Target: a nuclear transport factor 2 family protein from Streptomycetaceae.

Target sequence: MKTWTEQPAEADVEDTVRRYFEHLRARRIPEAEQLVDHTYTSVRHVLESLWSGSVEADGIVDGEESPFTAGEWERDFSWLDELALADFSWGHTGSHVYVTITYHERVIEVALSFWIKPTDAGWHLSGPATLW

Starting minibinder: RPVAVPEVYSGDITAEEIADPVIFAVNHIRKVYGPDATEELLRSRLAFLLPAFGKEENKEVARKVFDEYIEKLNQ

In silico complex, binder last:
């Protein structure tokens, strides 16, 4: 698990989130799980939400299929290359970062929320929650 | 098609910590939908966020924050 000895700077957190997505795009799931604590969610749930908010919402794929079957989204992760991290917004408490995502240059309804949490082992990034 | 948010804000969470994601979500949905972001749409989306807060007392705080913020935006 990636940790910091002190509360990380916003730029370091934003870099970590970008690396998280790089790992997801490359289907390097264990590497992605080293950057973010998924105690309350899963990489599968994150991918399901992103697919639902992007490809499925765009009407390219029949939304009747389960996102966790051997369907389109799970067969090939290249659709993640069409998503972009458009903006990072920080909550007023400084403990949350919200990530706005575009699909084909349109902001999608799914946004991701990450928490910065102190633990016995140091500070780490938790989440993401899907906001909406 | 929205997907329900898992319980990620459970436990001892403050009202201020509940307010941050609610306000962000409202602003975000308004940005995505523009003029189509009616109060009805925003409320339907709040329902998918509420499970994130776990306890009913936290969900009640989230609903109150939402109602107050929507009222403020209508002014």
């Amino acid at each position: 698990m990636k940790t910091w000895t002190e509360q990380p700077a916003e730029a370091d957190v934003e870099d970590t989130v970008r690396r998280y997505f790089e790992h997801l795009r490359a289907r390097r799931i264990p590497e992605a799980e080293q950057l973010v604590d998924h105690t309350y969610t899963s990489v599968r749930h994150v991918l399901e939400s992103l697919w639902s908010g992007s490809v499925e919402a765009d009407g390219i794929v029949d939304g009747e299929e389960s996102p966790f079957t051997a369907g389109e989204w799970e067969r090939d992760f290249s659709w993640l290359d069409e998503l972009a991290l458009a903006d990072f917004s920080w909550g007023h408490t400084g403990s949350h970062v919200y990530v706005t995502i575009t699909y084909h240059e349109r902001v999608i309804e799914v946004a991701l929320s990450f928490w910065i949490k102190p633990t016995d082992a140091g500070w780490h990034l938790s989440g993401p929650a899907t906001l909406w | 098609r929205p997907v329900a948010v898992p319980e990620v804000y459970s436990g001892d969470i403050t009202a201020e910590e509940i307010a941050d994601p609610v306000i962000f979500a409202v602003n975000h949905i308004r940005k995505v939908y523009g003029p189509d972001a009616t109060e009805e749409l925003l409320r339907s989306r709040l329902a998918f966020l509420l499970p994130a807060f776990g306890k009913e007392e936290n969900k009640e705080v989230a609903r109150k924050v939402f109602d107050e913020y929507i009222e403020k935006l209508n002014q």

All structures and binding changes came from a model's predictions, not from measurements.

## Step 1: Val5Pro + Asp20Leu

In the binder's opening loop, Val5 grazed target Ala129, Thr130 and Leu131; in helix 1, Asp20 lay against target Gly91 and His92. With these substitutions, the predicted grip was worse, and the start remained the reference. Pro5 made only glancing contacts and Leu20 moved to target His96. Binder Phe24 lost target Ala111 and Leu131, a plausible hydrophobic cost.

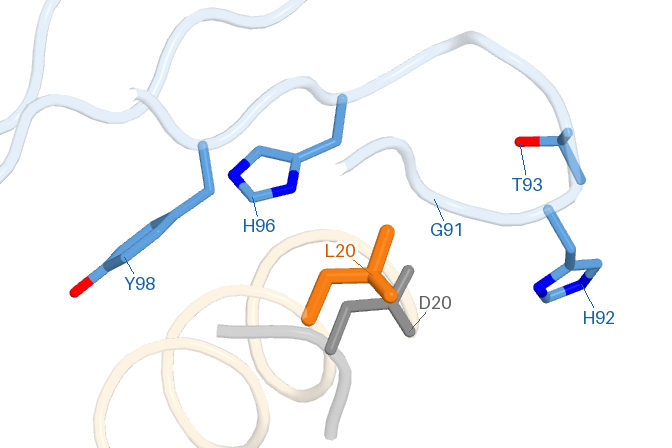
Asp20Leu, old side chain gray and new orange, with target Gly91, His92 and His96 in blue. These views use one predicted model apiece and draw its polar contacts as dashes; only those that persist from model to model count as bonds in the text.

## Step 2: Arg1Pro + Phe24Trp

N-terminal Arg1 only skimmed the target, while Phe24 in helix 1 rested on target Tyr98, Ala111 and Leu131. Note on this pair: it improved predicted affinity and became the reference. Trp24 kept those partners and hydrogen-bonded to target Ser89, which a phenyl ring cannot do. Pro1 met target Glu56 and made a backbone hydrogen bond to Ser52. Either substitution could have been responsible.

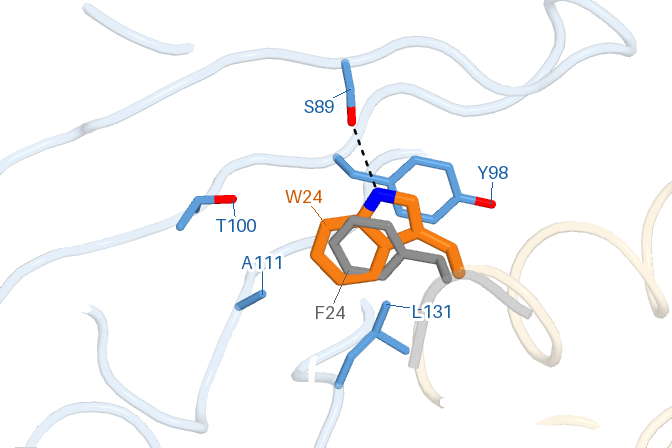
Phe24Trp among target Ser89, Tyr98, Ala111 and Leu131.

## Step 3: Glu17Asp + Asp20Asn

In helix 1, Glu17 hydrogen-bonded to target Ser95 and His96, and Asp20 to target Tyr98. Once both substitutions were in, predicted affinity was far lower. Asn20 kept its hydrogen bond, but Asp17 merely brushed target Thr93. The shorter acid probably lacked reach, though losing the charge at position 20 may also have mattered.

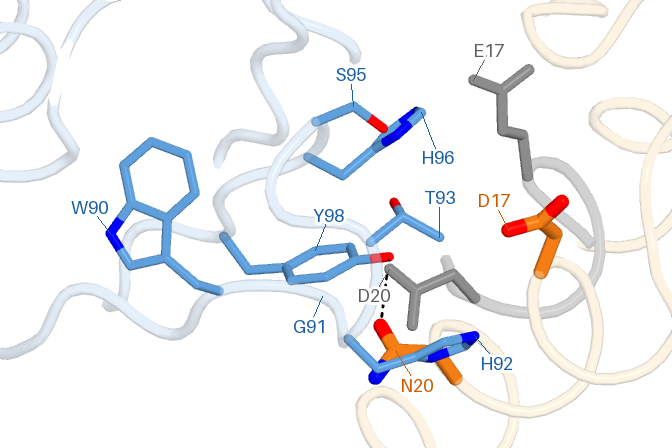
Glu17Asp + Asp20Asn near target Thr93, Ser95, His96 and Tyr98.

## Step 4: Ile13Phe + Glu16Gln

Loop residue Ile13 touched target Trp115, and Glu16 in helix 1 touched target Thr93. As I read the prediction, this pair was a loss for binding. Phe13 kept its partner, while Gln16 only grazed target His96. The binder shifted and its loop lost contacts with target Thr41, perhaps to accommodate the bulkier ring.

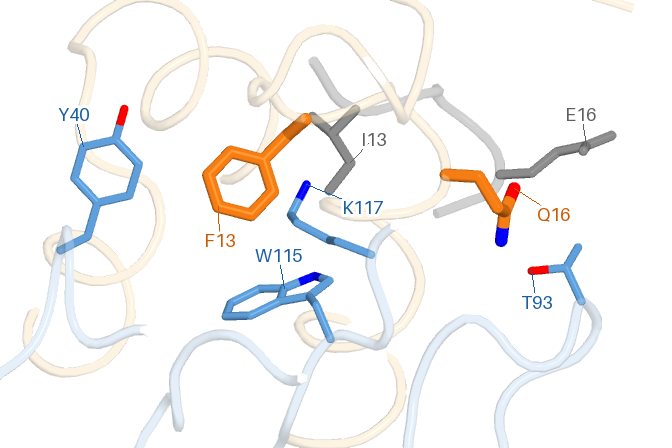
Ile13Phe + Glu16Gln with target Tyr40, Thr93 and Trp115.

## Step 5: Asp20His + Val32Met

Asp20 contacted target Gly91, His96 and Tyr98; Val32, further along helix 1, leaned on target Glu109. So, variant versus reference: the variant was predicted to bind more weakly. His20 still bonded to target Tyr98, and Met32 added target Ile108. However, binder Glu17 lost its bonds to target Ser95 and His96, possibly disturbed by the nearby imidazole.

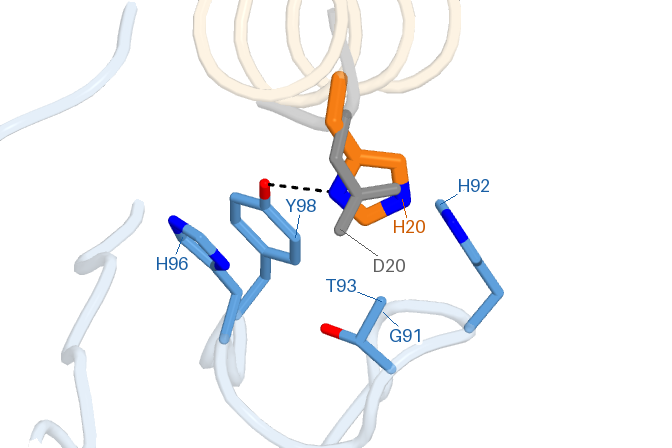
Asp20His beside target Gly91, His96 and Tyr98.

## Step 6: Glu7Asp + Val32Ala

Loop residue Glu7 scarcely reached target Tyr40, and Val32 touched target Glu109. With both shortened, the modelled binder gripped worse. Asp7 stayed peripheral, Ala32 switched to target Val107, and the loop shed contacts with target Tyr40, Thr41 and Ala129. Reduced packing at either site could have explained it.

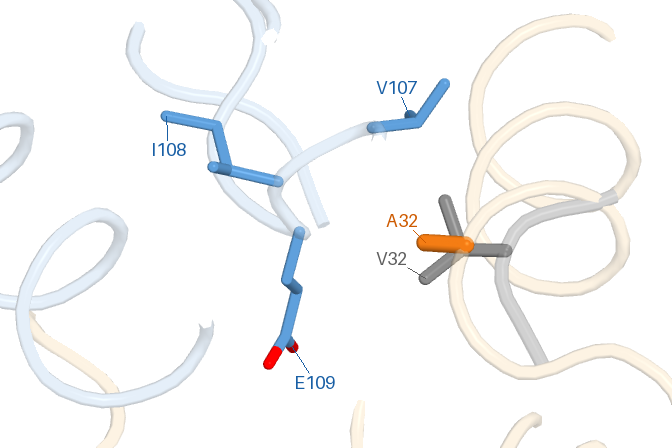
Val32Ala with target Val107, Ile108 and Glu109.

## Step 7: Pro1Arg + Val5Pro

Pro1 contacted target Ser52 and Glu56, and Val5 sat against target Ala129. Note on these substitutions: they weakened predicted affinity. Arg1 kept only the backbone bond, and Pro5 found no firm partner. Proline at position 5 may have constrained the loop unfavorably, as perhaps in step 1, but neither step isolated it.

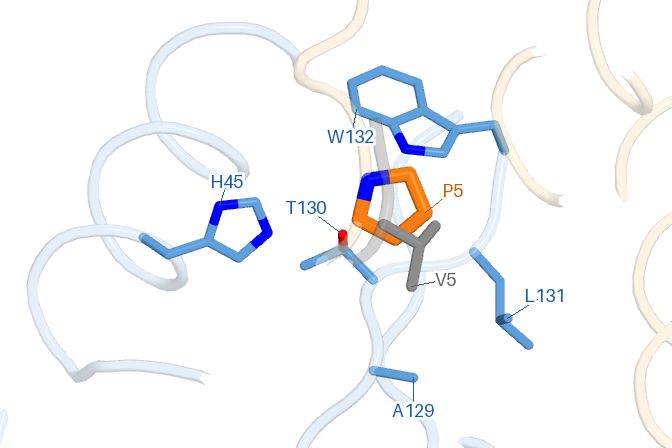
Val5Pro near target His45, Ala129, Thr130 and Trp132.

## Step 8: Val5Leu + Val32Ile

The two valines touched target Ala129 and Glu109, respectively. Once both were enlarged, computed affinity was lower. Leu5 moved to target Thr130, while Ile32 kept its partner and added target Val107. These modest contact changes did not clearly explain the loss.

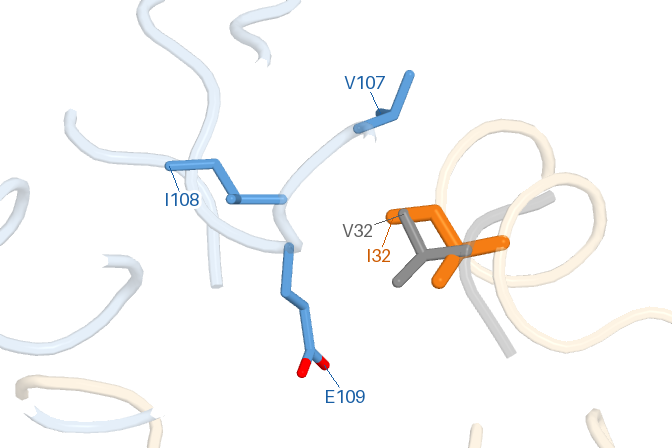
Val32Ile beside target Val107, Ile108 and Glu109.

## Step 9: Pro21Ile + Ala25Leu

Within helix 1, Pro21 lay against target His96 and Tyr98, while Ala25 hardly reached target Trp132. To my eye, this was a large predicted gain for binding, and the variant became the reference. Ile21 retained target Tyr98, and Leu25 engaged target Leu131 and Trp132. Leucine probably filled underused hydrophobic space, and replacing proline may have steadied the helix; their shares could not be separated.

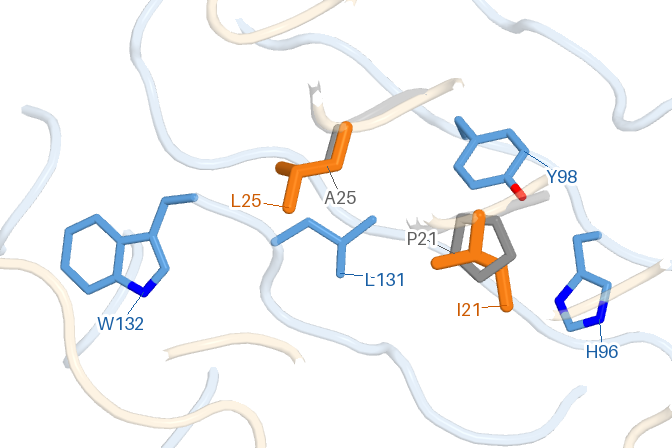
Pro21Ile + Ala25Leu with target His96, Tyr98, Leu131 and Trp132.

## Step 10: Val5Asp + Ile21Val

Val5 rested on target Ala129, and Ile21 on target Tyr98. Against the new reference, then, the variant bound more weakly in the model. Asp5 gained hydrogen bonds to target His45 and Thr130, and Val21 added target Leu131. Binder Glu17, however, lost its bonds to target His96 and Trp115. That loss, or the cost of stripping water from aspartate, may have outweighed the additions.

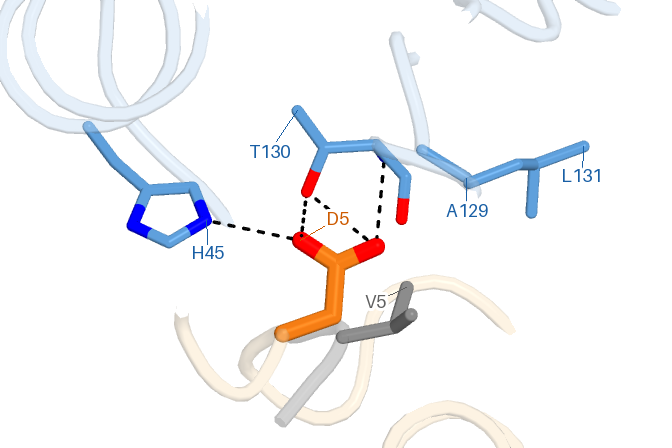
Val5Asp near target His45, Ala129 and Thr130.

## Step 11: Pro2Leu + Trp24Leu

Loop residue Pro2 touched target Trp132; Trp24 spanned target Ser89, Tyr98, Ala111 and Leu131. With leucine at both positions, the predicted grip was far worse. Leu2 had no stable partner. Leu24 stayed against target Tyr98 but lost Ala111, Leu131 and the bond to Ser89, suggesting that the indole's breadth and hydrogen-bond donor both mattered.

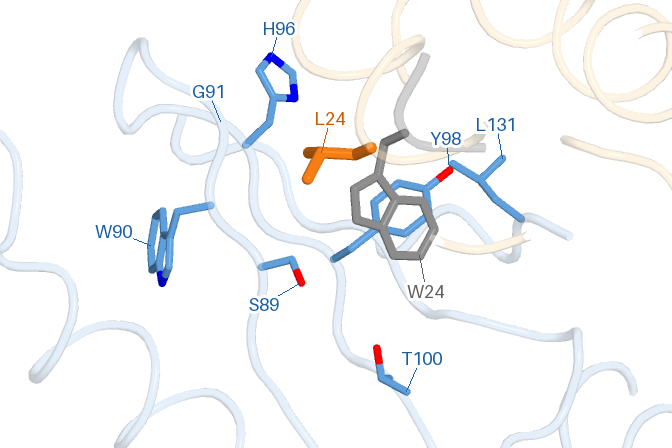
Trp24Leu among target Ser89, Trp90, Tyr98 and Leu131.

## Step 12: Pro6Val + Trp24Asn

Loop residue Pro6 nestled against target Thr41 and His45, while Trp24 covered the target's strands around Tyr98. Note on this combination: it sharply weakened expected affinity. Val6 only brushed target Thr130, and Asn24 retained only target Tyr98. A small amide probably could not cover that hydrophobic patch, although the loop change may have contributed.

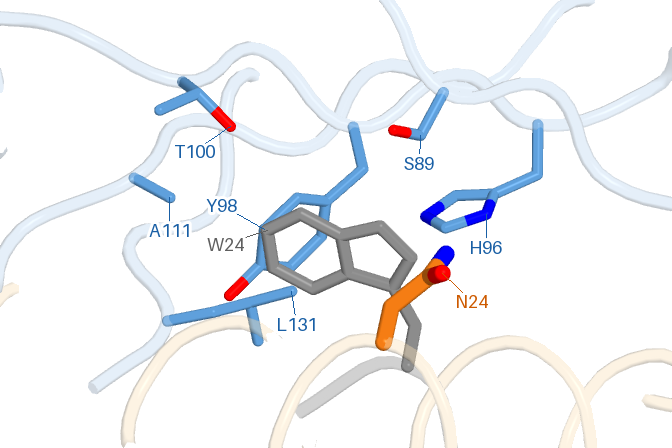
Trp24Asn with target Ser89, Tyr98, Ala111 and Leu131.

## Step 13: Val8Ile + Tyr9Asp

In the loop, Val8 contacted target Tyr40, Thr41 and Ala129; Tyr9 contacted target His96, Trp115 and Ala129. Once these substitutions were in, modelled affinity fell. Neither new residue held a lasting contact. Trading an aromatic ring for a small charged group likely loosened this stretch.

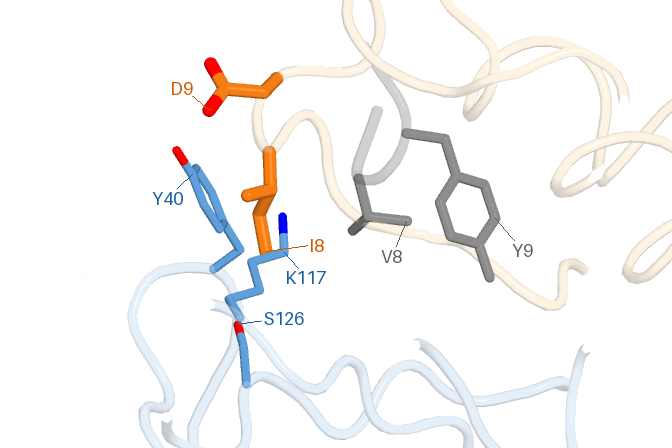
Val8Ile + Tyr9Asp near target Tyr40, Lys117 and Ser126, with the old binder overlaid on the new pose.

## Step 14: Val5Leu + Ile13Gln

Val5 touched target Ala129, and Ile13 lay on target Trp115. The way I saw it, this was a large predicted loss for binding. Leu5 again moved to target Thr130, Gln13 had no steady partner, and binder Pro6 lost its contacts. Polar glutamine probably suited the target's indole poorly, though Val5Leu had also featured in an earlier loss.

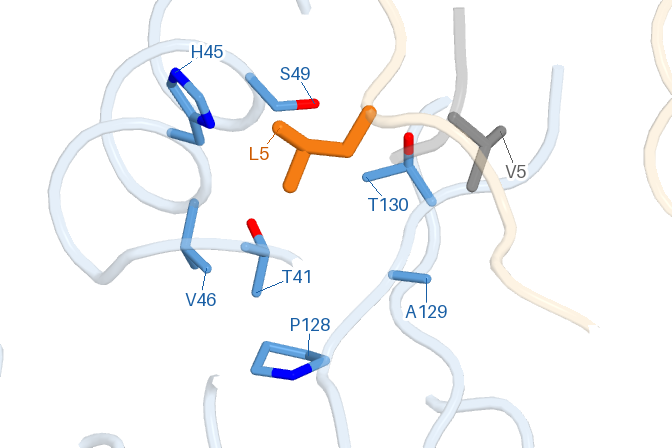
Val5Leu near target His45, Ala129 and Thr130.

## Step 15: Glu17Thr + Asp20Tyr

Glu17 hydrogen-bonded to target Ser95, His96 and Trp115; Asp20 bonded to target Tyr98 and the His92 backbone. So, compared with the reference, the variant was predicted to bind far more weakly. Thr17 merely touched target Trp115, Tyr20 bonded to target Ser89, and the binder shifted. The ring's new contacts apparently could not replace the acids' network.

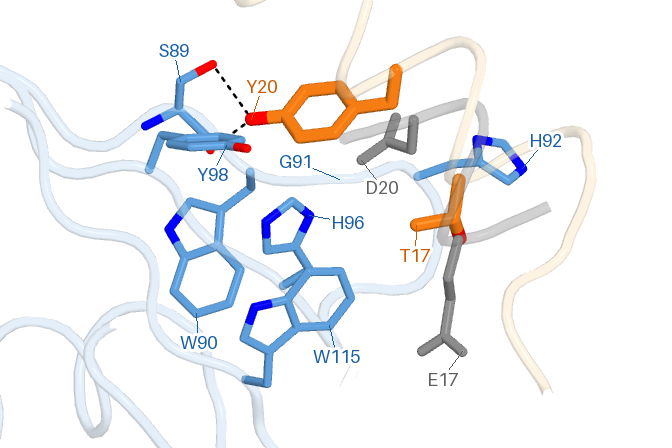
Glu17Thr + Asp20Tyr among target Ser89, His96, Tyr98 and Trp115.

## Step 16: Pro6Val + Val8Ser

Pro6 and Val8 together covered target Tyr40, Thr41, His45 and Ala129. With these substitutions, the computed grip was worse. Val6 only grazed target Tyr40, and Ser8 kept just target Ala129. Losing proline's rigidity and valine's nonpolar surface at position 8 may have unseated the loop.

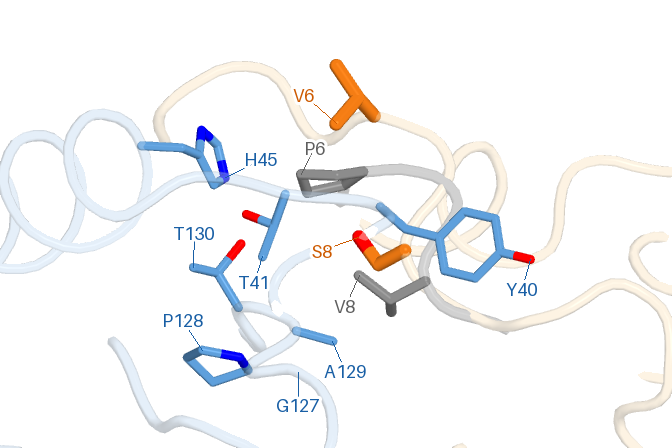
Pro6Val + Val8Ser with target Tyr40, Thr41, His45 and Ala129.

## What the predictions favored

The best design came from step 9. It carried Arg1Pro + Pro21Ile + Phe24Trp + Ala25Leu and was predicted to bind far better than the start, with a confidently modelled interface.

Final sequence: PPVAVPEVYSGDITAEEIADIVIWLVNHIRKVYGPDATEELLRSRLAFLLPAFGKEENKEVARKVFDEYIEKLNQ

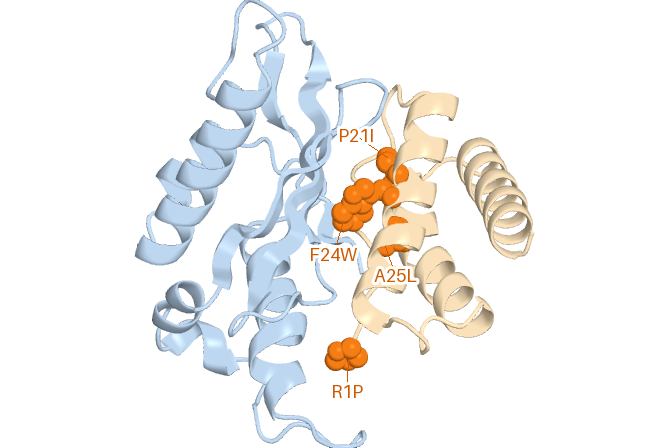
The final complex, target pale blue and binder pale orange, with side chains changed from the start as orange spheres.

Because substitutions came in pairs, preferences at single positions remained inferences. The predictions favored a hydrophobic face on helix 1 against target Tyr98, Ala111, Leu131 and Trp132: tryptophan at binder position 24, also bonding to target Ser89, flanked by sizeable aliphatic residues at 21 and 25. Beside it, they favored a long acid at 17 and a short one at 20, hydrogen-bonding around target His92, Ser95, His96 and Tyr98.

In the binder's loop, they favored compact nonpolar Val5, Pro6 and Val8, with aromatic Tyr9 and aliphatic Ile13 against target Trp115. Near target Glu109, valine fared best at binder position 32; hydrogen bonds from binder His28 and Tyr33 and a salt bridge from binder Arg45 were present but untested.

The predictions argued against shrinking Trp24, replacing the acids at 17 and 20, or making the loop's hydrophobic contacts polar, even where that added hydrogen bonds.